The target is a transposase, or possibly one domain of it.

Target sequence: MLFKYQAPAGYKATSIEIGGQTFEVSNGLITTDIDIIHMLKPLGFERFIEQSETKKPTTKAIAE

Starting nanobody, numbered sequentially along the chain: QVQLVETGGGLVQPGGSLRLSCTASGFTVSNSNMNWVRQAPGKGLEWLSGILAYRGIKYYADSVKGRFTISRDNAKNTLYLQMNSLQPDDTAVYFCAKDGIDTPIPTNFLENIAYWGQGTQVTVSS

Modelled complex:
Amino acid sequence: MLFKYQAPAGYKATSIEIGGQTFEVSNGLITTDIDIIHMLKPLGFERFIEQSETKKPTTKAIAE
Amino acid sequence: QVQLVETGGGLVQPGGSLRLSCTASGFTVSNSNMNWVRQAPGKGLEWLSGILAYRGIKYYADSVKGRFTISRDNAKNTLYLQMNSLQPDDTAVYFCAKDGIDTPIPTNFLENIAYWGQGTQVTVSS
């Protein structure tokens, strides 16, 4: 499962290092297979959800 | 009183390496957002890299990522820039810089800077 995180507007860095691990910022997005929202949200990043991804069951929905 | 003193500049051949040091006084480097910025001859200021007080998060501009590494030594109150694979286009005066407000969300990196060192000259030439 890939997570995408949107950088804040005006973001000029294209590489960010957190805890010794490097994340590339491409077209304003970090894409990774690790859920790191807790590390990125204080830096102004938000989860990026494409329209097609929001239509898929992703969490425990009761109706599954 | 805030002071920043850069050292380690000099003349280096293309492909070479240098490590710049910035000794701080009047504040604690690990509690501050710190930056490296350069100015090539006849050009404007270019933000290169930063390290946040928040979790020591490190940032790099596209022009230097993979070649330059920012770090700090909290015991020595010193900021570093390790520069590898230097090319003639890296010739510039390099400044150590401190943000005025240490926000974890720096979106206008140069505009956040309130304190500057004197700069150290790096020349990359055969």
């Amino acid at each position: 499962m890939l997570f995408k995180y949107q950088a804040p507007a005006g973001y000029k860095a294209t590489s960010i290092e957190i805890g010794g691990q490097t994340f590339e910022v491409s077209n304003g997005l970090i894409t990774t297979d690790i859920d790191i929202i807790h590390m990125l949200k204080p830096l102004g990043f938000e989860r990026f959800i494409e329209q097609s991804e929001t239509k898929k069951p992703t969490t425990k929905a009761i109706a599954e | 009183q805030v002071q920043l003193v850069e050292t380690g500049g000099g003349l280096v051949q293309p492909g070479g390496s240098l490590r710049l040091s910035c000794t701080a006084s009047g504040f604690t480097v690990s509690n501050s957002n710190m930056n490296w910025v350069r100015q090539a001859p006849g050009k404007g200021l270019e933000w290169l890299s930063g390290i946040l007080a928040y979790r020591g998060i490190k940032y790099y501009a596209d022009s230097v990522k993979g070649r330059f590494t920012i770090s700090r030594d909290n015991a020595k109150n010193t900021l570093y820039l390790q520069m590898n694979s230097l090319q003639p286009d890296d010739t510039a005066v390099y400044f150590c810089a401190k943000d005025g407000i240490d926000t974890p969300i720096p979106t206008n990196f140069l505009e956040n800077i309130a304190y500057w060192g004197q700069g150290t000259q790096v020349t990359v030439s055969s």

All structures and binding effects described here are predicted by computation, and none has been measured.

The first step pairs two mutations in the binder's CDR3, I101->G and T107->S. I101 has no steady contact with the target, while T107 rests against target P8. The variant ranks about level with the starting design, which remains the baseline. G101 makes no steady contact either, S107 only grazes target G10, and binder I105 loses its contact with target G44. The lost packing seems to matter little, unless the mutations offset each other.

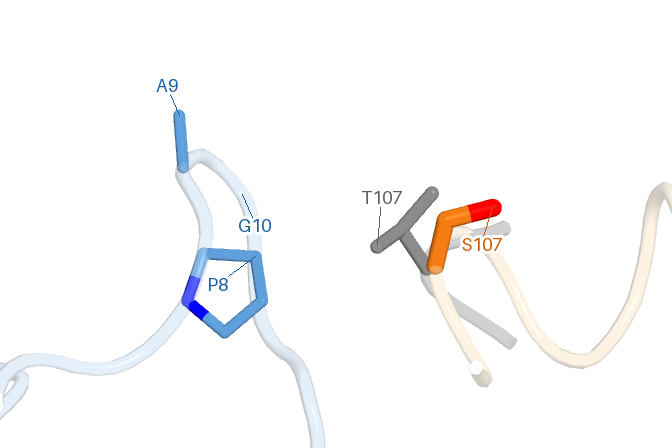
T107->S beside target P8, A9 and G10, with the old side chain in gray, the new one in orange and target residues in blue. Only one of the repeated predictions is pictured each time, with dashes for its possible hydrogen bonds; the text follows the consensus of the predictions, so the two can differ.

I57->V shortens a CDR2 side chain that lies against target I18 and L43. Predicted binding is essentially unchanged, so I57 stays. Valine reaches both of the same residues, and binder Y54 gains a hydrogen bond to the backbone of target M39. Isoleucine's extra carbon appears dispensable.

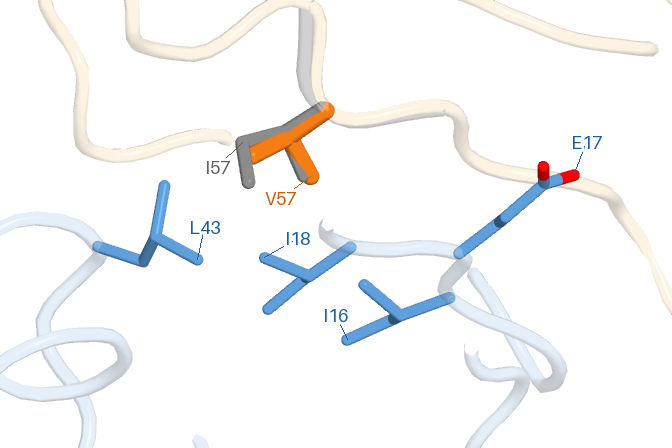
I57->V with target I16, E17, I18 and L43.

The next step combines K58->Y in CDR2 with T107->M in CDR3. K58 lies against target E17 and pairs with it backbone to backbone, while T107 touches target P8. The variant is expected to be a weaker binder and is dropped. It cannot be placed reliably on the target. Losing a positive charge near E17 or adding bulk near P8 could be responsible, but the effects cannot be separated.

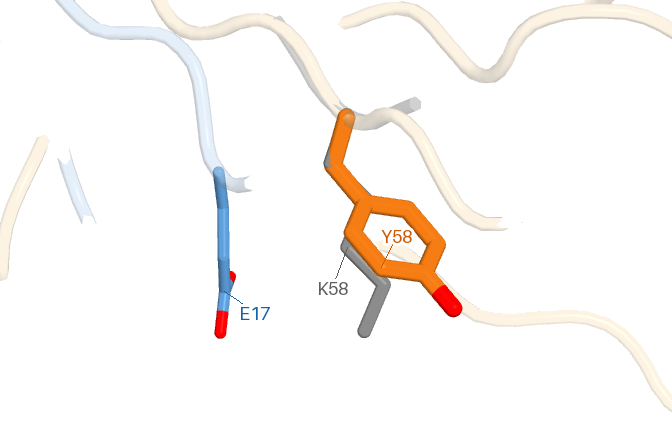
K58->Y next to target E17.

I57->L rearranges the binder side chain that meets target I18 and L43, without changing its size. This ranks lower, and isoleucine is retained. No dependable binding geometry emerges. Since valine is tolerated, the position may prefer a side chain that branches at the beta carbon, a shape that suits extended backbone.

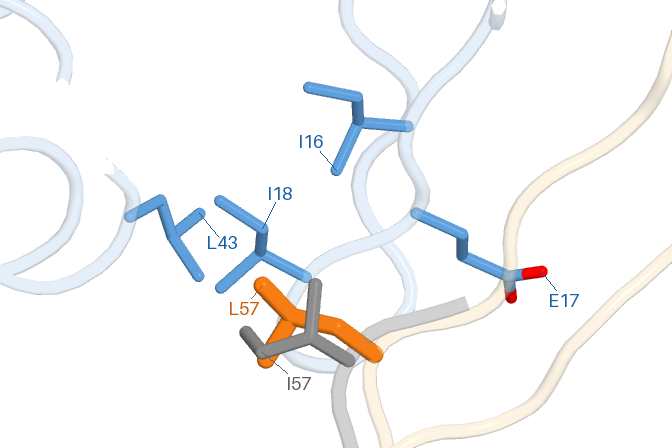
I57->L among target I16, E17, I18 and L43.

In CDR3, I105->T puts a smaller, polar residue where isoleucine contacts target L43 and G44. The ranking hardly moves, and the baseline stands. The variant's placement on the target is uncertain, however, so the tie does not show that threonine preserves those contacts.

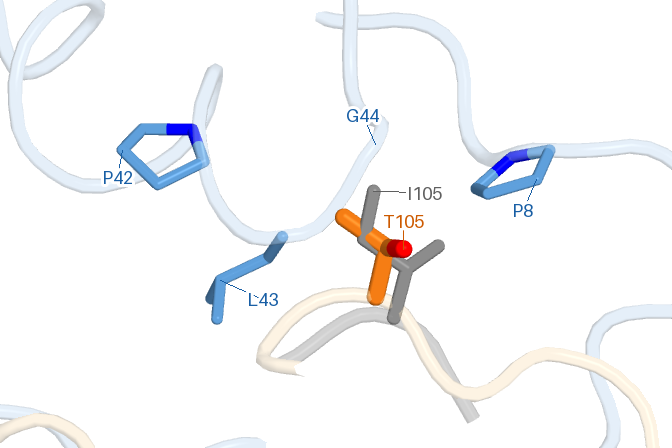
I105->T near target P8, P42, L43 and G44.

Y54->W enlarges the CDR2 aromatic residue that sits on P42 and L43, in a helical part of the target. The mutation is predicted to bind better and enters the baseline. Tryptophan keeps both partners and extends to target M39, while binder W47 picks up target K12. The broader ring system probably covers this hydrophobic patch more fully.

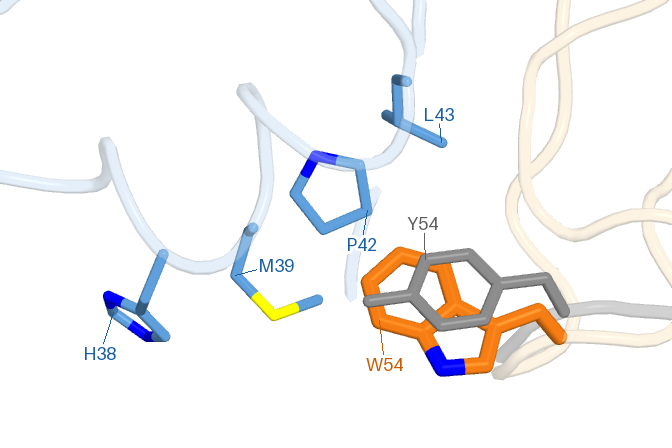
Y54->W against target H38, M39, P42 and L43.

With W54 in place, binder I105 only brushes target P42, and I105->R replaces it with a long, positively charged side chain. The result is expected to be a stronger binder, so R105 is carried forward. Arginine lies along target L43 and G44, and binder Y59 gains a hydrogen bond to target Y11. No new salt bridge appears, which suggests that reach and flexibility may matter more than charge pairing.

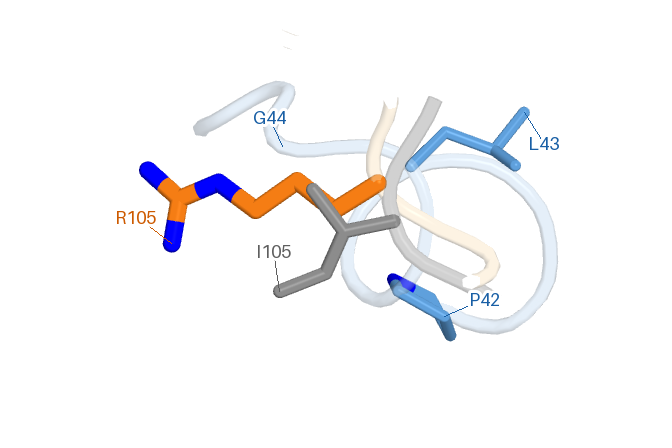
I105->R alongside target P42, L43 and G44.

F109->Y adds a hydroxyl to a CDR3 ring that contacts Y11, K12 and A13 in a target loop. This is expected to hurt, and F109 stays. Tyrosine forms a hydrogen bond to the backbone of target K12 but leaves A13, and the bond between binder Y59 and target Y11 disappears. Accommodating the hydroxyl may shift the ring, costing more than the new hydrogen bond returns.

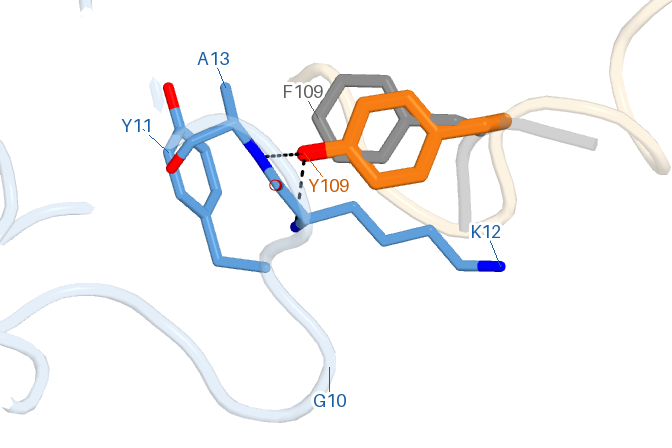
F109->Y by target G10, Y11, K12 and A13.

P104->M replaces a CDR3 proline that makes only glancing contact with target P42 and L43. The variant ranks higher and becomes the baseline. Methionine touches those residues just as lightly, but its neighbors rearrange. Binder R105 hydrogen-bonds to the backbone of target P42, and binder T107 meets target Y11 and forms a backbone-to-backbone hydrogen bond with K12. Meanwhile, binder Y59 and F109 lose contact with Y11. Removing proline's constraint plausibly lets the loop settle more favorably.

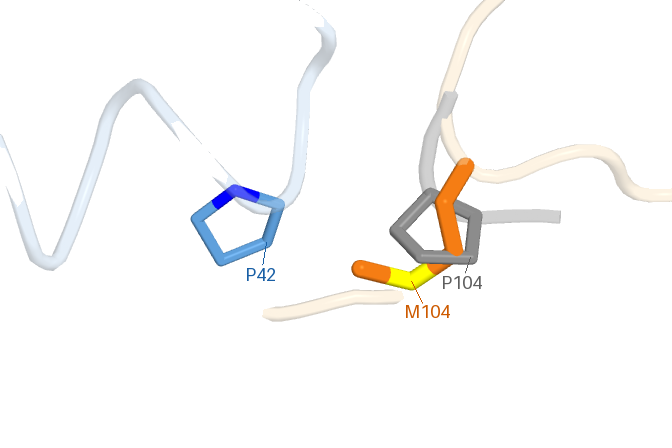
P104->M close to target P42.

R105->E and P106->K change adjacent CDR3 residues. R105 bonds to the backbone of target P42 and lies on L43 and G44, whereas P106 just skims target Y11. The pair is predicted to bind far worse and is discarded. There is no trustworthy pose to inspect. Glutamate's side chain cannot donate arginine's hydrogen bond, although the new lysine may also contribute.

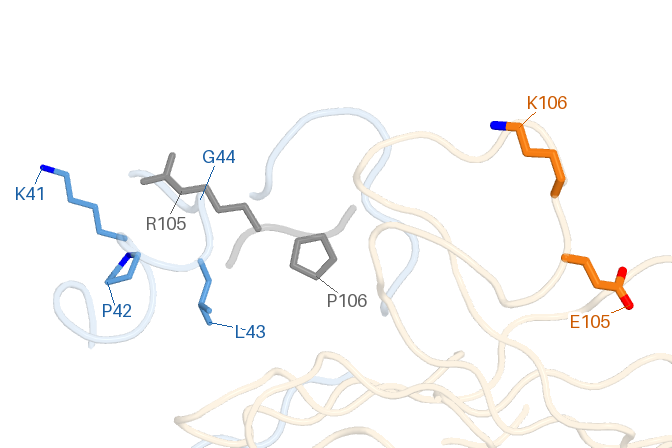
R105->E and P106->K, laid onto the earlier design's pose, with target K41, P42, L43 and G44.

R105->I restores the binder's original residue in place of the arginine that engages target P42, L43 and G44. It ranks lower, leaving the baseline as it is. Isoleucine contacts target P8, L43 and G44, but the hydrogen bond to P42 is gone, and binder N108 loses target K12. Those losses may account for the drop in this version of the loop.

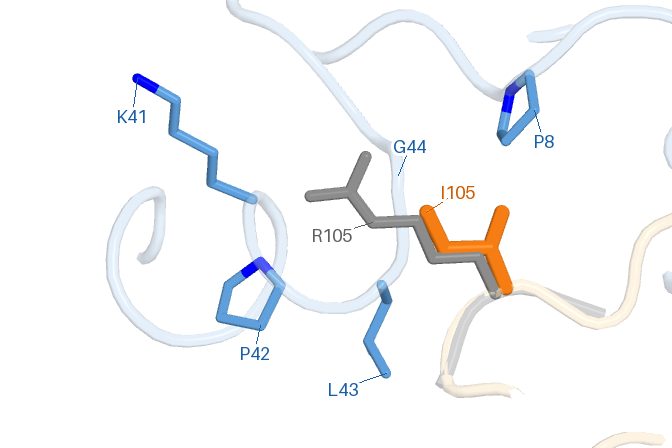
R105->I with target P8, K41, P42, L43 and G44.

R105->Y puts an aromatic ring at the same binder position, where arginine meets target P42, L43 and G44. This variant is expected to be a much weaker binder and is set aside. Tyrosine touches the same residues without the hydrogen bond, and binder N108 again loses target K12. Isoleucine suffers these losses too, so the contacts do not explain the larger penalty. A rigid ring may simply fit the loop poorly.

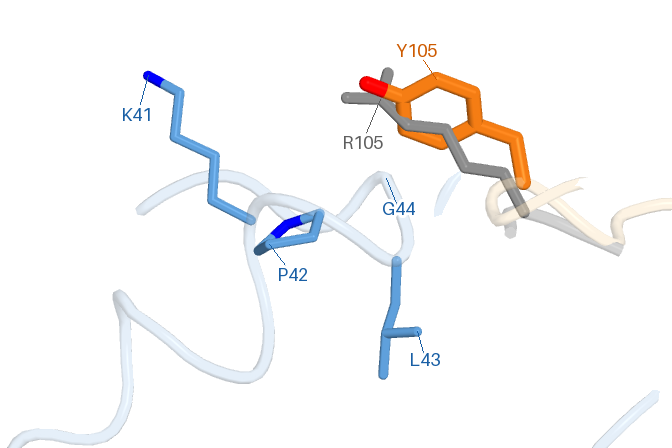
R105->Y facing target K41, P42, L43 and G44.

Next, R105->I is combined with P106->Q. In the baseline, R105 contacts target P42, L43 and G44, and P106 sits at the fringe of target Y11. The double mutant is predicted to bind better, and both mutations are kept. I105 rests on L43 and G44, Q106 only grazes Y11, binder F109 regains Y11, and binder N108 loses target K12.

Because R105->I alone ranks lower against the same baseline, P106->Q is what makes the difference alongside isoleucine. Glutamine adds no clear contact, so the benefit may come from freeing the backbone of another proline. A mutation that is unfavorable alone can thus belong to a favorable pair.

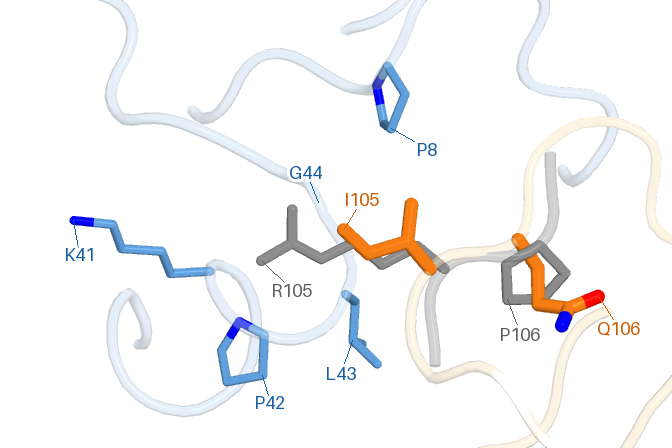
R105->I and P106->Q near target P8, K41, P42, L43 and G44.

L52->I and Y59->S both alter CDR2, where L52 lightly touches target L43 and Y59 lies against target A13 and I16. The variant ranks far lower and is not kept. I52 sits more firmly on L43, but S59 makes only faint contact with target Y11, A13, S15 and I16. Binder W54 loses target M39, P42 and L43, although binder I57 gains M39 and binder K65 bonds to target T14. Removing the tyrosine ring may leave a gap, or I52 may displace W54, and neither effect is isolated.

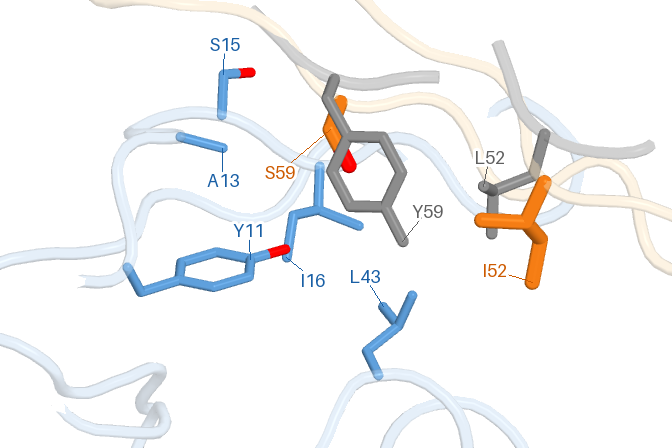
Y59->S and L52->I with target Y11, A13, S15, I16 and L43.

T107->V swaps a hydroxyl for a methyl on a CDR3 residue that touches target P8 and shares a backbone hydrogen bond with K12. The predicted effect is neutral, so T107 remains. Valine preserves both interactions and adds contact with target G10. The hydroxyl seems unnecessary, as one would expect when the hydrogen bond runs through the main chain.

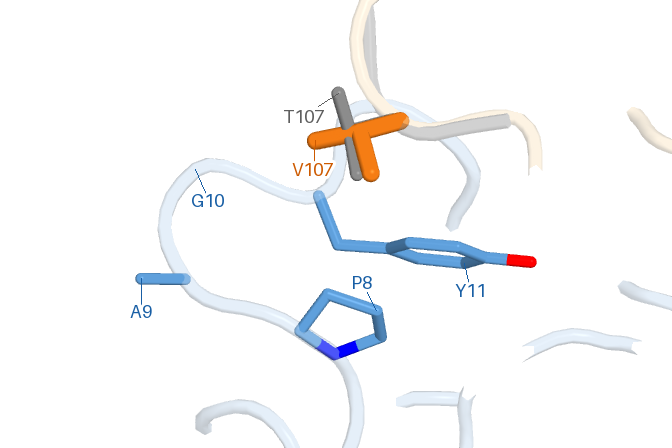
T107->V beside target P8, A9, G10 and Y11.

M104->L and F109->L place leucines in CDR3, where M104 now rests on target P42 and F109 spans target Y11, K12 and A13. Together they are expected to hurt, and the baseline holds. L104 keeps P42, but L109 retains only K12, and binder T107 loses its backbone bond to that residue. The contacts point toward the missing phenyl ring, though neither mutation is tested alone.

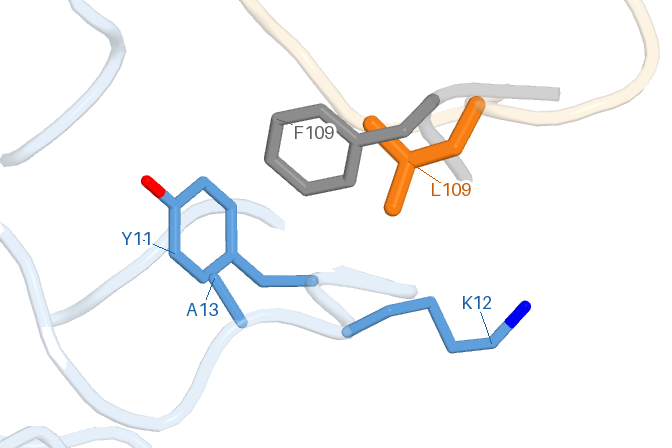
F109->L next to target Y11, K12 and A13.

The best design overall carries Y54->W, P104->M and P106->Q, with position 105 back at its original isoleucine. It is expected to be a much stronger binder than the starting nanobody, and its interface is modelled with confidence.

Final sequence: QVQLVETGGGLVQPGGSLRLSCTASGFTVSNSNMNWVRQAPGKGLEWLSGILAWRGIKYYADSVKGRFTISRDNAKNTLYLQMNSLQPDDTAVYFCAKDGIDTMIQTNFLENIAYWGQGTQVTVSS

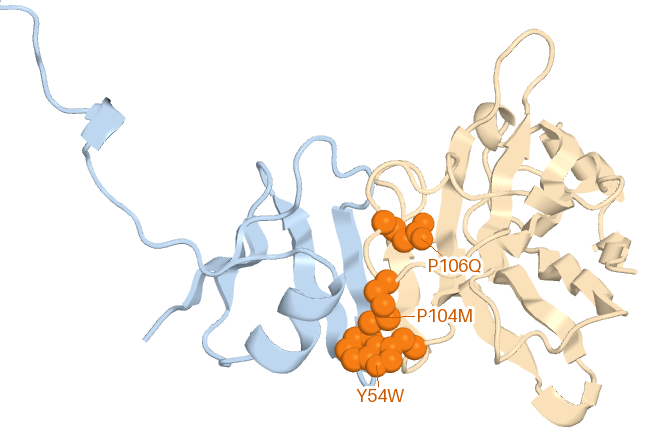
The whole final complex, with the target in pale blue, the binder in pale orange and the side chains that differ from the start as orange spheres.

For this target, the predictions favor a binder that combines backbone pairing with hydrophobic cover. Binder K58 and Y60 pair with the target strand at E17, T14 and S15, supported by binder D62 bonding to T14 and a salt bridge from binder K65 to target E24. The target's helical patch of M39, P42 and L43 suits tryptophan at binder position 54, and target I18 suits isoleucine or valine at 57. Binder Y59 and F109 present rings around target A13 and are best retained.

In CDR3, the predictions favor methionine and glutamine over the prolines at 104 and 106, with isoleucine at 105 against target L43 and G44. Arginine is preferred at 105 while P106 remains. Threonine or valine serves at 107, whose backbone bonds to target K12. The mutations to avoid are leucine at 57 and tyrosine at 105 or 109, along with the pairings of Y58 with M107, E105 with K106, I52 with S59, and L104 with L109.